Our starting design is a nanobody that rests all three of its CDR loops against the helices and strands of its target, a stress-response A/B barrel domain-containing protein.

The target: MMIARWSIEAKFGHKPEVVAEMQRWLREIGSQVGWTPERVRLLNGSIGARESTIQSEVEIADLAELDAVWRKLGSLDAHAAWSRALEPHVVSGTQRWDIFRVIG

The starting nanobody: QVQLVESGGGLVQPGGSLRLSCAASGSIDPNYVLGWYRQAPGKQRELVAHIFLITNKTYADSVKGRFTISRDNAKNTVYLQMNSLKPEDTAVYYCNEKEPGFFAPSSYDEDGANSWGQGTQVTVSS

Structure prediction before any mutation:
Amino acid sequence: MMIARWSIEAKFGHKPEVVAEMQRWLREIGSQVGWTPERVRLLNGSIGARESTIQSEVEIADLAELDAVWRKLGSLDAHAAWSRALEPHVVSGTQRWDIFRVIG
Amino acid sequence: QVQLVESGGGLVQPGGSLRLSCAASGSIDPNYVLGWYRQAPGKQRELVAHIFLITNKTYADSVKGRFTISRDNAKNTVYLQMNSLKPEDTAVYYCNEKEPGFFAPSSYDEDGANSWGQGTQVTVSS
Repeated sequence: MMIARWSIEAKFGHKPEVVAEMQRWLREIGSQVGWTPERVRLLNGSIGARESTIQSEVEIADLAELDAVWRKLGSLDAHAAWSRALEPHVVSGTQRWDIFRVIG
Repeated sequence: QVQLVESGGGLVQPGGSLRLSCAASGSIDPNYVLGWYRQAPGKQRELVAHIFLITNKTYADSVKGRFTISRDNAKNTVYLQMNSLKPEDTAVYYCNEKEPGFFAPSSYDEDGANSWGQGTQVTVSS
């Protein structure tokens, strides 16, 4: 069992827009790849982590699940449109995937 | 700021093998997509393979089962092992690195390459 975490930095003053777009992604796109609001946790930095940091976290069975989701997203016009809508609100070059193995 | 240099090309007979290397001048960000592309004379540059992280590998249909992409982050190097070479594989091979597409590392962002190497020639002929 693994955790897939995606992170992005919101531009100063754009955090509400980034949060709204991430929530819209879960409603409209996440269901098409099995990453529903019940499975995905959205996080914002508070103490220790920066207030500008927004993260998406999902538990996955293995890397094959992650690879299948990524391939499906690459074929969805709605995901491409979402990416363009998000881009003005985030700091370029700050997106990051981290994959964790669950211990215990 | 990262410079990429390809090597390992050459002339080889059909059915032969070559291993291409792409050395980077500095640390390659593990969150960037690394890829091999090729361009035959008079044709568009096409994807051969790309790798995200260590395990997410994608191959063009024409090379599946014959080519293997890999990376060694400690050496800042990406490899392309090419087996069972055919005359159709003749091309200049380029490596690149690019930021993945948002939330999906695959072909969504093909035009966004940050760095390209200068290329290495592979010629497959009898």

Every structure and outcome here comes from prediction, not from experiment. Residues are numbered sequentially along each chain, without an antibody scheme.

In CDR1, the binder's Asn31 meets a target strand at Arg96 and Trp97. CDR2 lies along the helix bearing the target's Asp67, Trp70 and Arg71. From CDR3, Phe102 reaches toward the target's Leu86 and Val90, while Phe103 sits among its tryptophans.

We begin with the binder's Thr58 to Ile, in CDR2, where the threonine only grazes the target's Arg71. The mutation is a predicted loss for binding, so we keep the starting design. The variant cannot be placed reliably on the target, and so faint a contact does not explain why.

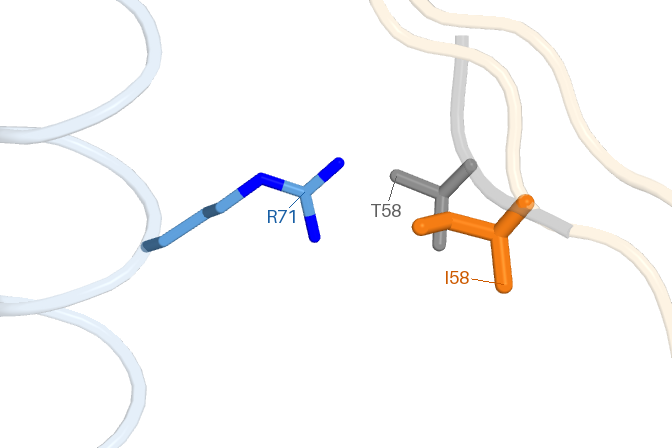
Thr58 to Ile beside the target's Arg71, with the old side chain gray, the new one orange and target residues blue. These views use one predicted model apiece and draw its polar contacts as dashes; the description keeps to bonds found in a majority of the models.

Next, Leu53 to Met and Ile54 to Leu, both in CDR2. Leu53 brushes the target's Trp70 and Ile99, and Ile54 has no lasting contact. The nanobody is now predicted to bind more readily, and this becomes the running best. Met53 settles against the target's Trp70 and Trp97, while Leu54 stays unengaged. Flexible methionine suits aromatic surfaces and may be the reason, though neither mutation is tested alone.

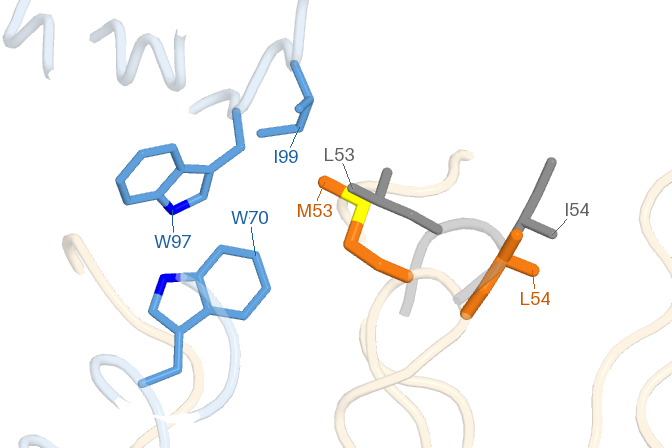
Leu53 to Met and Ile54 to Leu, with the target's Trp70, Trp97 and Ile99.

Now we combine Met53 to Ala, Asn56 to Ile, Lys57 to Asn and Thr58 to Ile. Met53 has those tryptophan contacts, Asn56 touches the target's Trp70 and hydrogen-bonds to Asp67, and Lys57's backbone bonds to Arg71, which Thr58 grazes. Against the running best, the predicted outcome is a large loss. No dependable pose emerges; stripping away packing and a polar contact together may be too much.

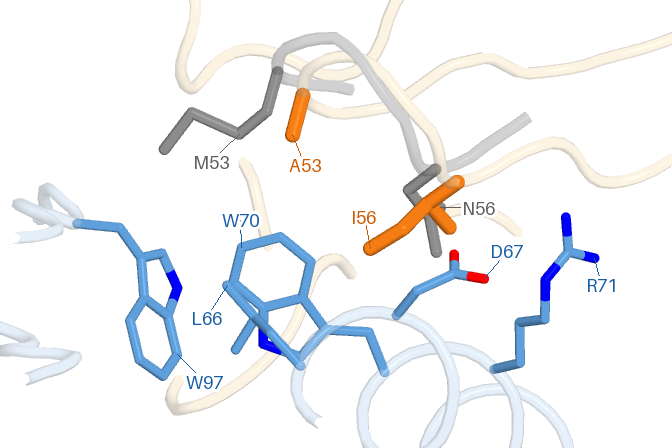
Asn56 to Ile and Met53 to Ala, near the target's Asp67, Trp70, Arg71 and Trp97.

Take Asn31 to Lys with Phe102 to Tyr. Asn31 hydrogen-bonds to the backbone of the target's Trp97, and Phe102 lies against Trp6, Leu86, Val90 and their neighbors. The pair is a loss for predicted binding, and its placement is uncertain. Lysine might be repelled by the target's Arg96, or the new hydroxyl might be hard to bury.

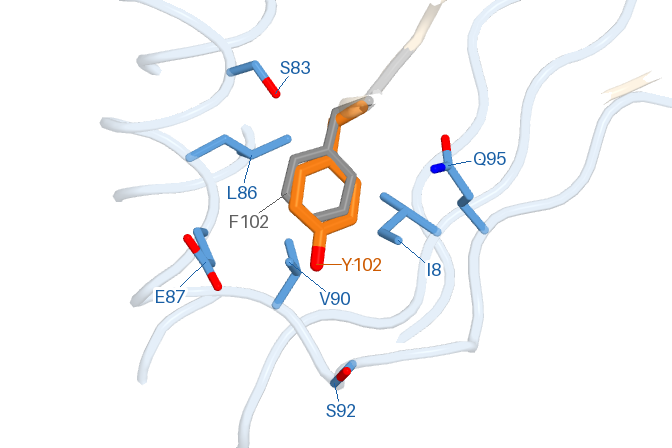
Phe102 to Tyr among the target's Ser83, Leu86, Glu87, Val90 and Gln95.

What about Asn56 to Thr? The asparagine bonds to the target's Asp67 and leans on Trp70. The variant is expected to bind about as before, so Asn56 stays. Threonine keeps the hydrogen bond and gives up the Trp70 contact, which suggests that this bit of packing matters little.

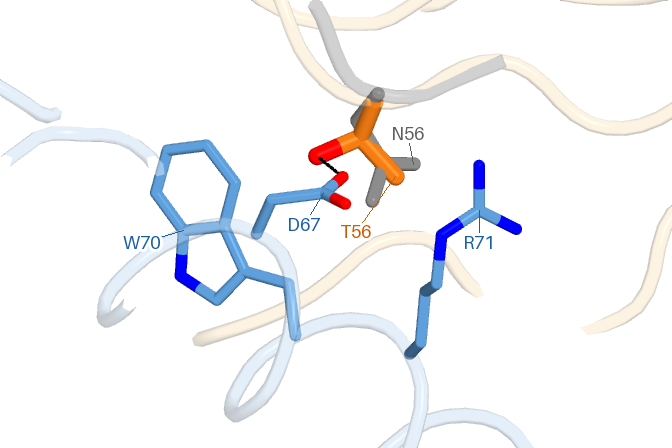
Asn56 to Thr, with the target's Asp67, Trp70 and Arg71.

Here we change Asn31 to Trp, Thr55 to Met, Asn56 to Lys and Ala104 to Pro. The asparagines bond to the target's Trp97 and Asp67, Thr55 skims Asp67 and Arg71, and Ala104 rests on Trp70 and Leu73. Relative to the running best, the computed result is a heavy loss, with no trustworthy pose. Lost hydrogen bonds or a proline-constrained CDR3 could each contribute.

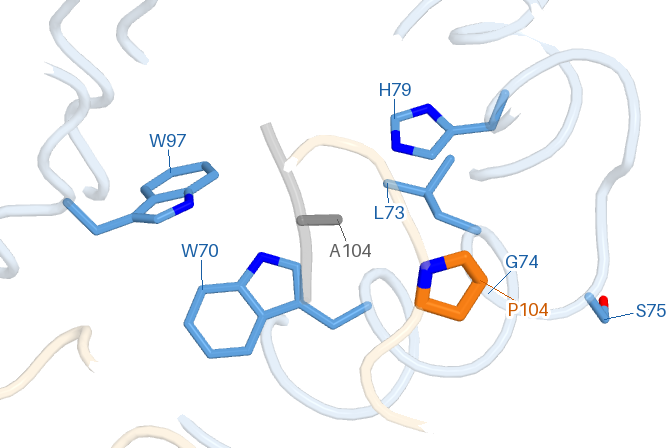
Ala104 to Pro, laid onto the earlier design's pose, near the target's Trp70, Leu73 and His79.

Another combination is Asn31 to Leu, Pro100 to His, Phe102 to Arg and Phe103 to Ile. Asn31 and the backbone of Pro100 bond to the target's Trp97 and Gln95, and both phenylalanines occupy largely hydrophobic sites. The set is a large predicted loss for binding. We get no reliable structure, but a charge at 102 and a smaller side chain at 103 are plausible suspects.

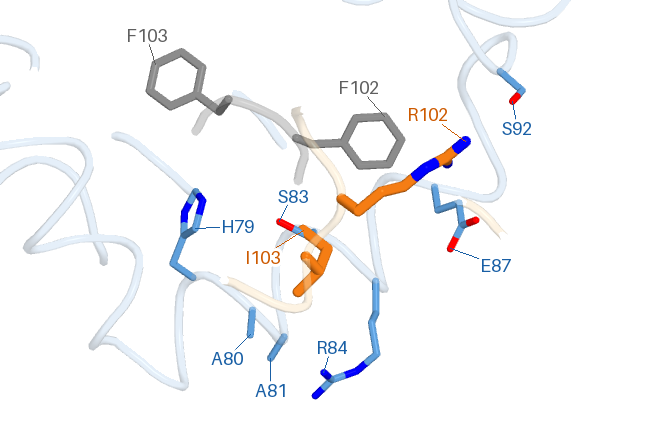
Phe103 to Ile and Phe102 to Arg, laid onto the earlier design's pose, with the target's His79, Ser83 and Glu87.

Consider Thr55 to Ile with Pro100 to Asp. Thr55 hardly reaches the target's Asp67 and Arg71, and Pro100 bonds through its backbone to Gln95. The nanobody is predicted to bind much as before, and neither mutation is kept. Ile55 gains the target's Leu63 and Trp70, and Asp100 preserves the backbone bond, but Phe103 loses touch with the target's Trp35. These changes may cancel.

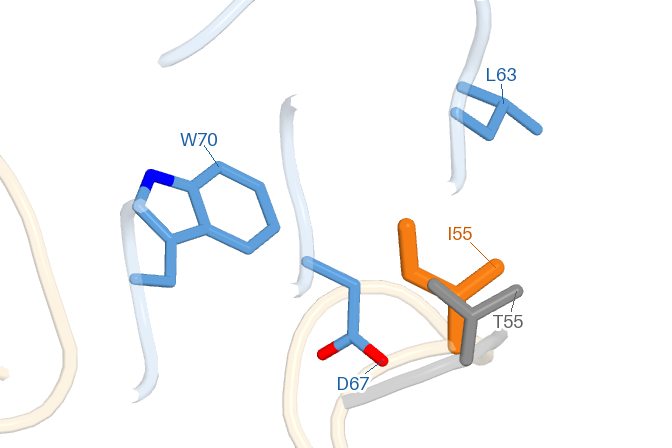
Thr55 to Ile, with the target's Leu63, Asp67 and Trp70.

Now Ala104 to Phe, in CDR3, where the alanine's methyl group meets the target's Trp70 and Leu73. Compared with the running best, modelled binding falls sharply. The variant has no convincing pose, probably because a rigid ring does not fit so close to the helix.

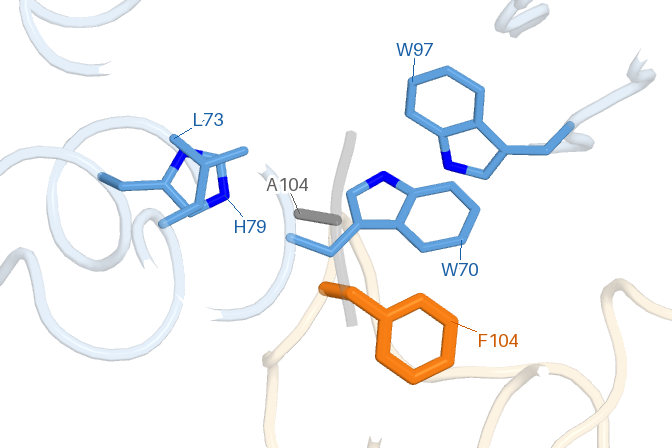
Ala104 to Phe, with the target's Trp70, Leu73, His79 and Trp97.

In the same loop comes Phe102 to Leu. The ring touches the target's Trp6, Ser83, Leu86, Glu87, Val90 and Gln95, and the backbone bonds to His79. This mutation is a predicted gain for binding, and we carry it forward. Leu102 keeps only Leu86, Glu87 and Val90, and Phe103 loses the target's Ser56. Leucine may fit more comfortably, but the contacts alone do not explain the gain.

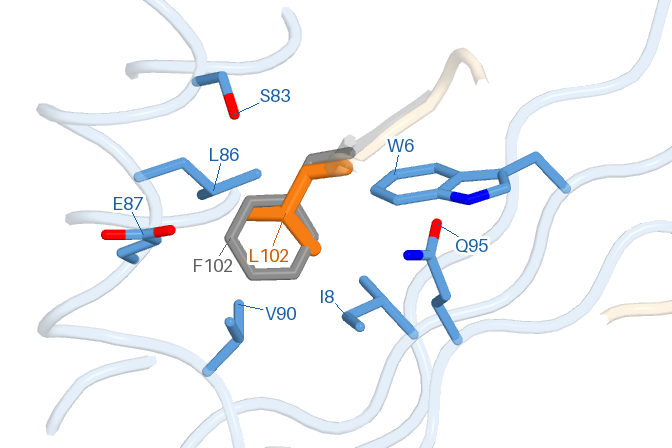
Phe102 to Leu, with the target's Trp6, Leu86, Glu87 and Val90.

Back in CDR1, we try Asn31 to Trp by itself. Asn31 lies against the target's Arg96 and Trp97 and bonds to the latter's backbone. The variant is expected to bind less readily. Trp31 touches only Arg96, the binder's Asp29 loses its salt bridge to that arginine, and Phe52 and Met53 come off the target's Trp97. CDR3 picks up contacts, apparently too little to compensate.

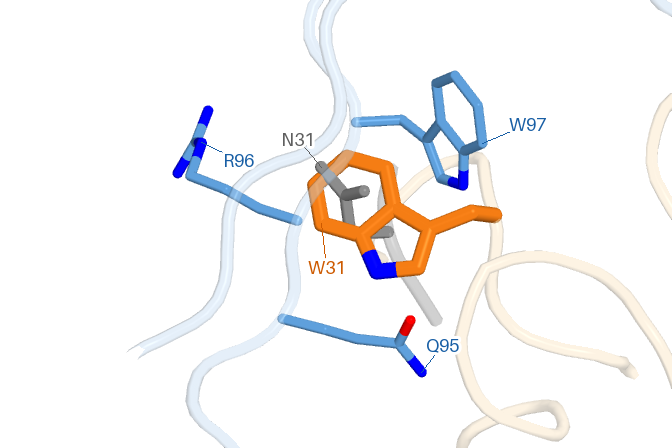
Asn31 to Trp beside the target's Gln95, Arg96 and Trp97.

Asn31 to Asp puts a carboxylate in place of the amide that bonds to the target's Trp97. Against the running best, the predicted outcome is a large loss, and the pose is unresolved. You might have expected the target's Arg96 to welcome the charge. But aspartate's side chain cannot donate a hydrogen bond, and a donor is probably what that backbone needs.

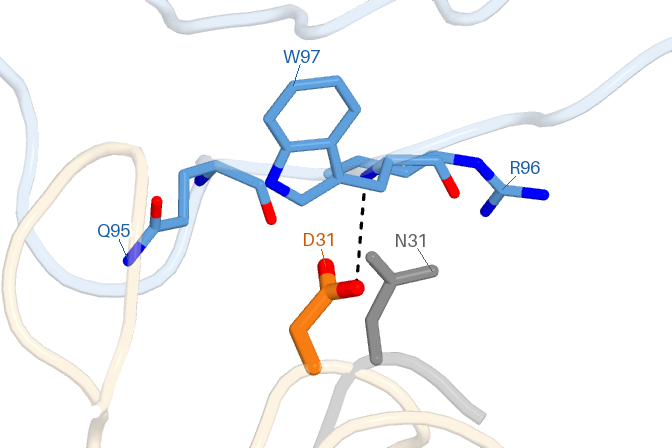
Asn31 to Asp beside the target's Gln95, Arg96 and Trp97.

We return to CDR3 for Leu102 to Asn, where the leucine rests against the target's Leu86, Glu87 and Val90. The mutation is a steep loss for predicted binding. No clear placement emerges. The two side chains are similar in size, so the likely trouble is a polar amide facing a mostly greasy surface.

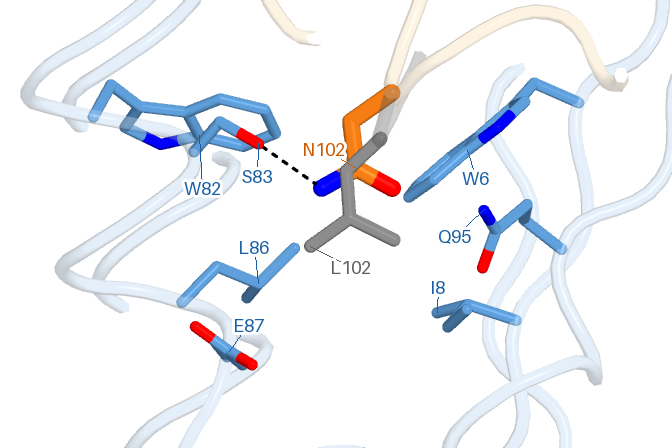
Leu102 to Asn, with the target's Trp6, Trp82, Leu86 and Glu87.

Asn31 to Gln lengthens the side chain facing the target's Arg96 and Trp97. The variant is computed to bind about as before, so Asn31 remains. Gln31 keeps the packing and the backbone bond, supporting the idea that the amide matters. New CDR3 contacts may offset the loss of Asp29's salt bridge and of Phe52 and Met53 packing against the target's Trp97.

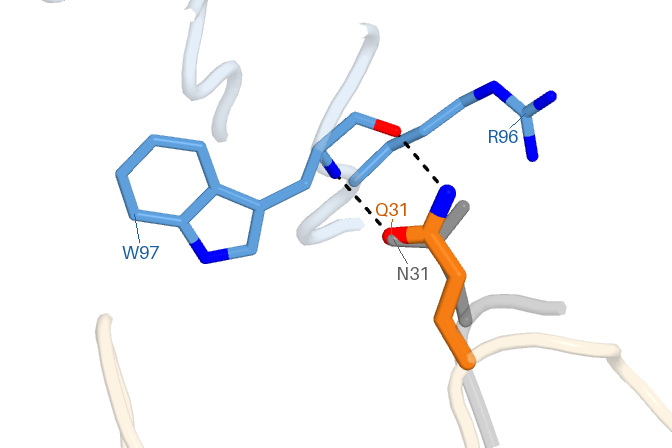
Asn31 to Gln beside the target's Arg96 and Trp97.

Next is Phe103 to Tyr. This ring sits among the target's Trp6, Trp25, Trp35, Leu73, His79, Trp82 and Trp97. Set against the running best, the predicted outcome is a gain, and we adopt it. Tyr103 keeps those neighbors and hydrogen-bonds to the target's Ser56, although a backbone bond to Trp70 goes. The hydroxyl probably helps because it finds a polar partner inside an aromatic pocket.

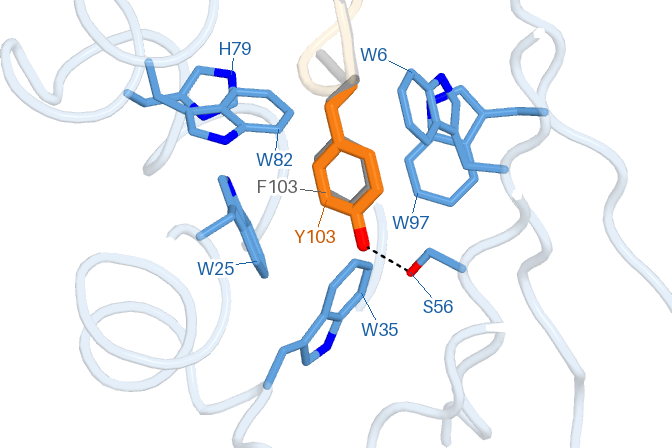
Phe103 to Tyr, with the target's Ser56, His79 and surrounding tryptophans.

Now take Thr55 to Gly, Tyr103 back to Phe, Ala104 to Asn and Ser106 to Tyr. Thr55 skims the target's Asp67 and Arg71, Tyr103 bonds to its Ser56, Ala104 touches its Leu73 and His79, and Ser106 bonds to its Trp70 backbone. Together they are a large predicted gain for binding, and all are kept. Tyr106 lies along the target's Asp67, Trp70 and Arg71 and hydrogen-bonds to Asp67. Asn104 takes over the bond to Trp70's backbone while touching Trp70 and Leu73. Gly55 makes no lasting contact, but Leu54 now reaches the target's Leu63, Leu66 and Asp67, perhaps because glycine lets the loop bend. This broader hold on the helix plausibly outweighs the lost Ser56 bond and the contacts that the binder's Phe52 and Asn56 give up, though we cannot credit any one mutation.

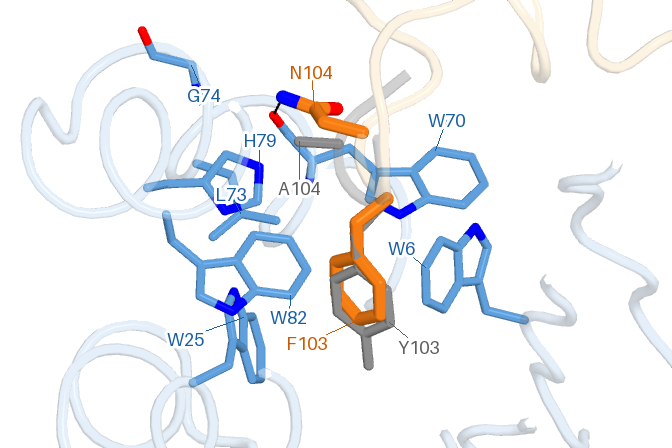
Tyr103 to Phe and Ala104 to Asn, with the target's Trp6, Trp25, Trp70, Leu73 and His79.

That variant is our best overall, and it is predicted to bind far better than the start. It carries Met53, Leu54, Gly55, Leu102, Asn104 and Tyr106, and its interface is modelled with confidence.

The final nanobody: QVQLVESGGGLVQPGGSLRLSCAASGSIDPNYVLGWYRQAPGKQRELVAHIFMLGNKTYADSVKGRFTISRDNAKNTVYLQMNSLKPEDTAVYYCNEKEPGLFNPYSYDEDGANSWGQGTQVTVSS

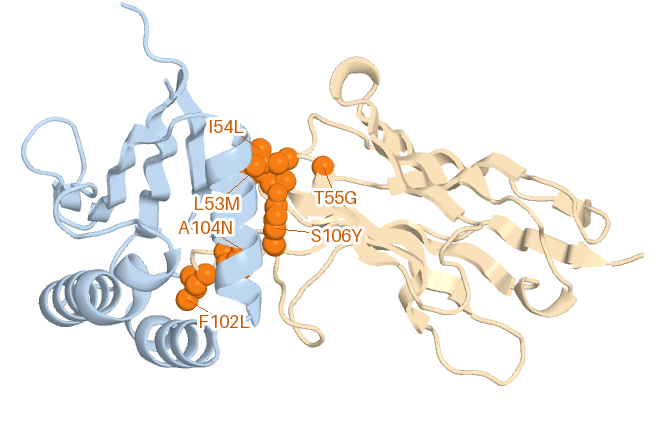
The final complex, with the target pale blue, the binder pale orange and the side chains that differ from the start as orange spheres.

So what does this target want? The predictions favor an aromatic ring at binder position 103, Phe or Tyr, in the tryptophan-lined pocket, and leucine beside it at 102. Along the target's strand, they favor a neutral amide at 31 bonding to the Trp97 backbone, with the binder's Asp29 paired to Arg96. Along the helix around the target's Trp70, they favor hydrophobic side chains at 53 and 54, together with the combination of Gly55, Asn104 and Tyr106. They argue against aspartate or tryptophan at 31, a polar side chain at 102, a bulky ring at 104 and isoleucine at 58.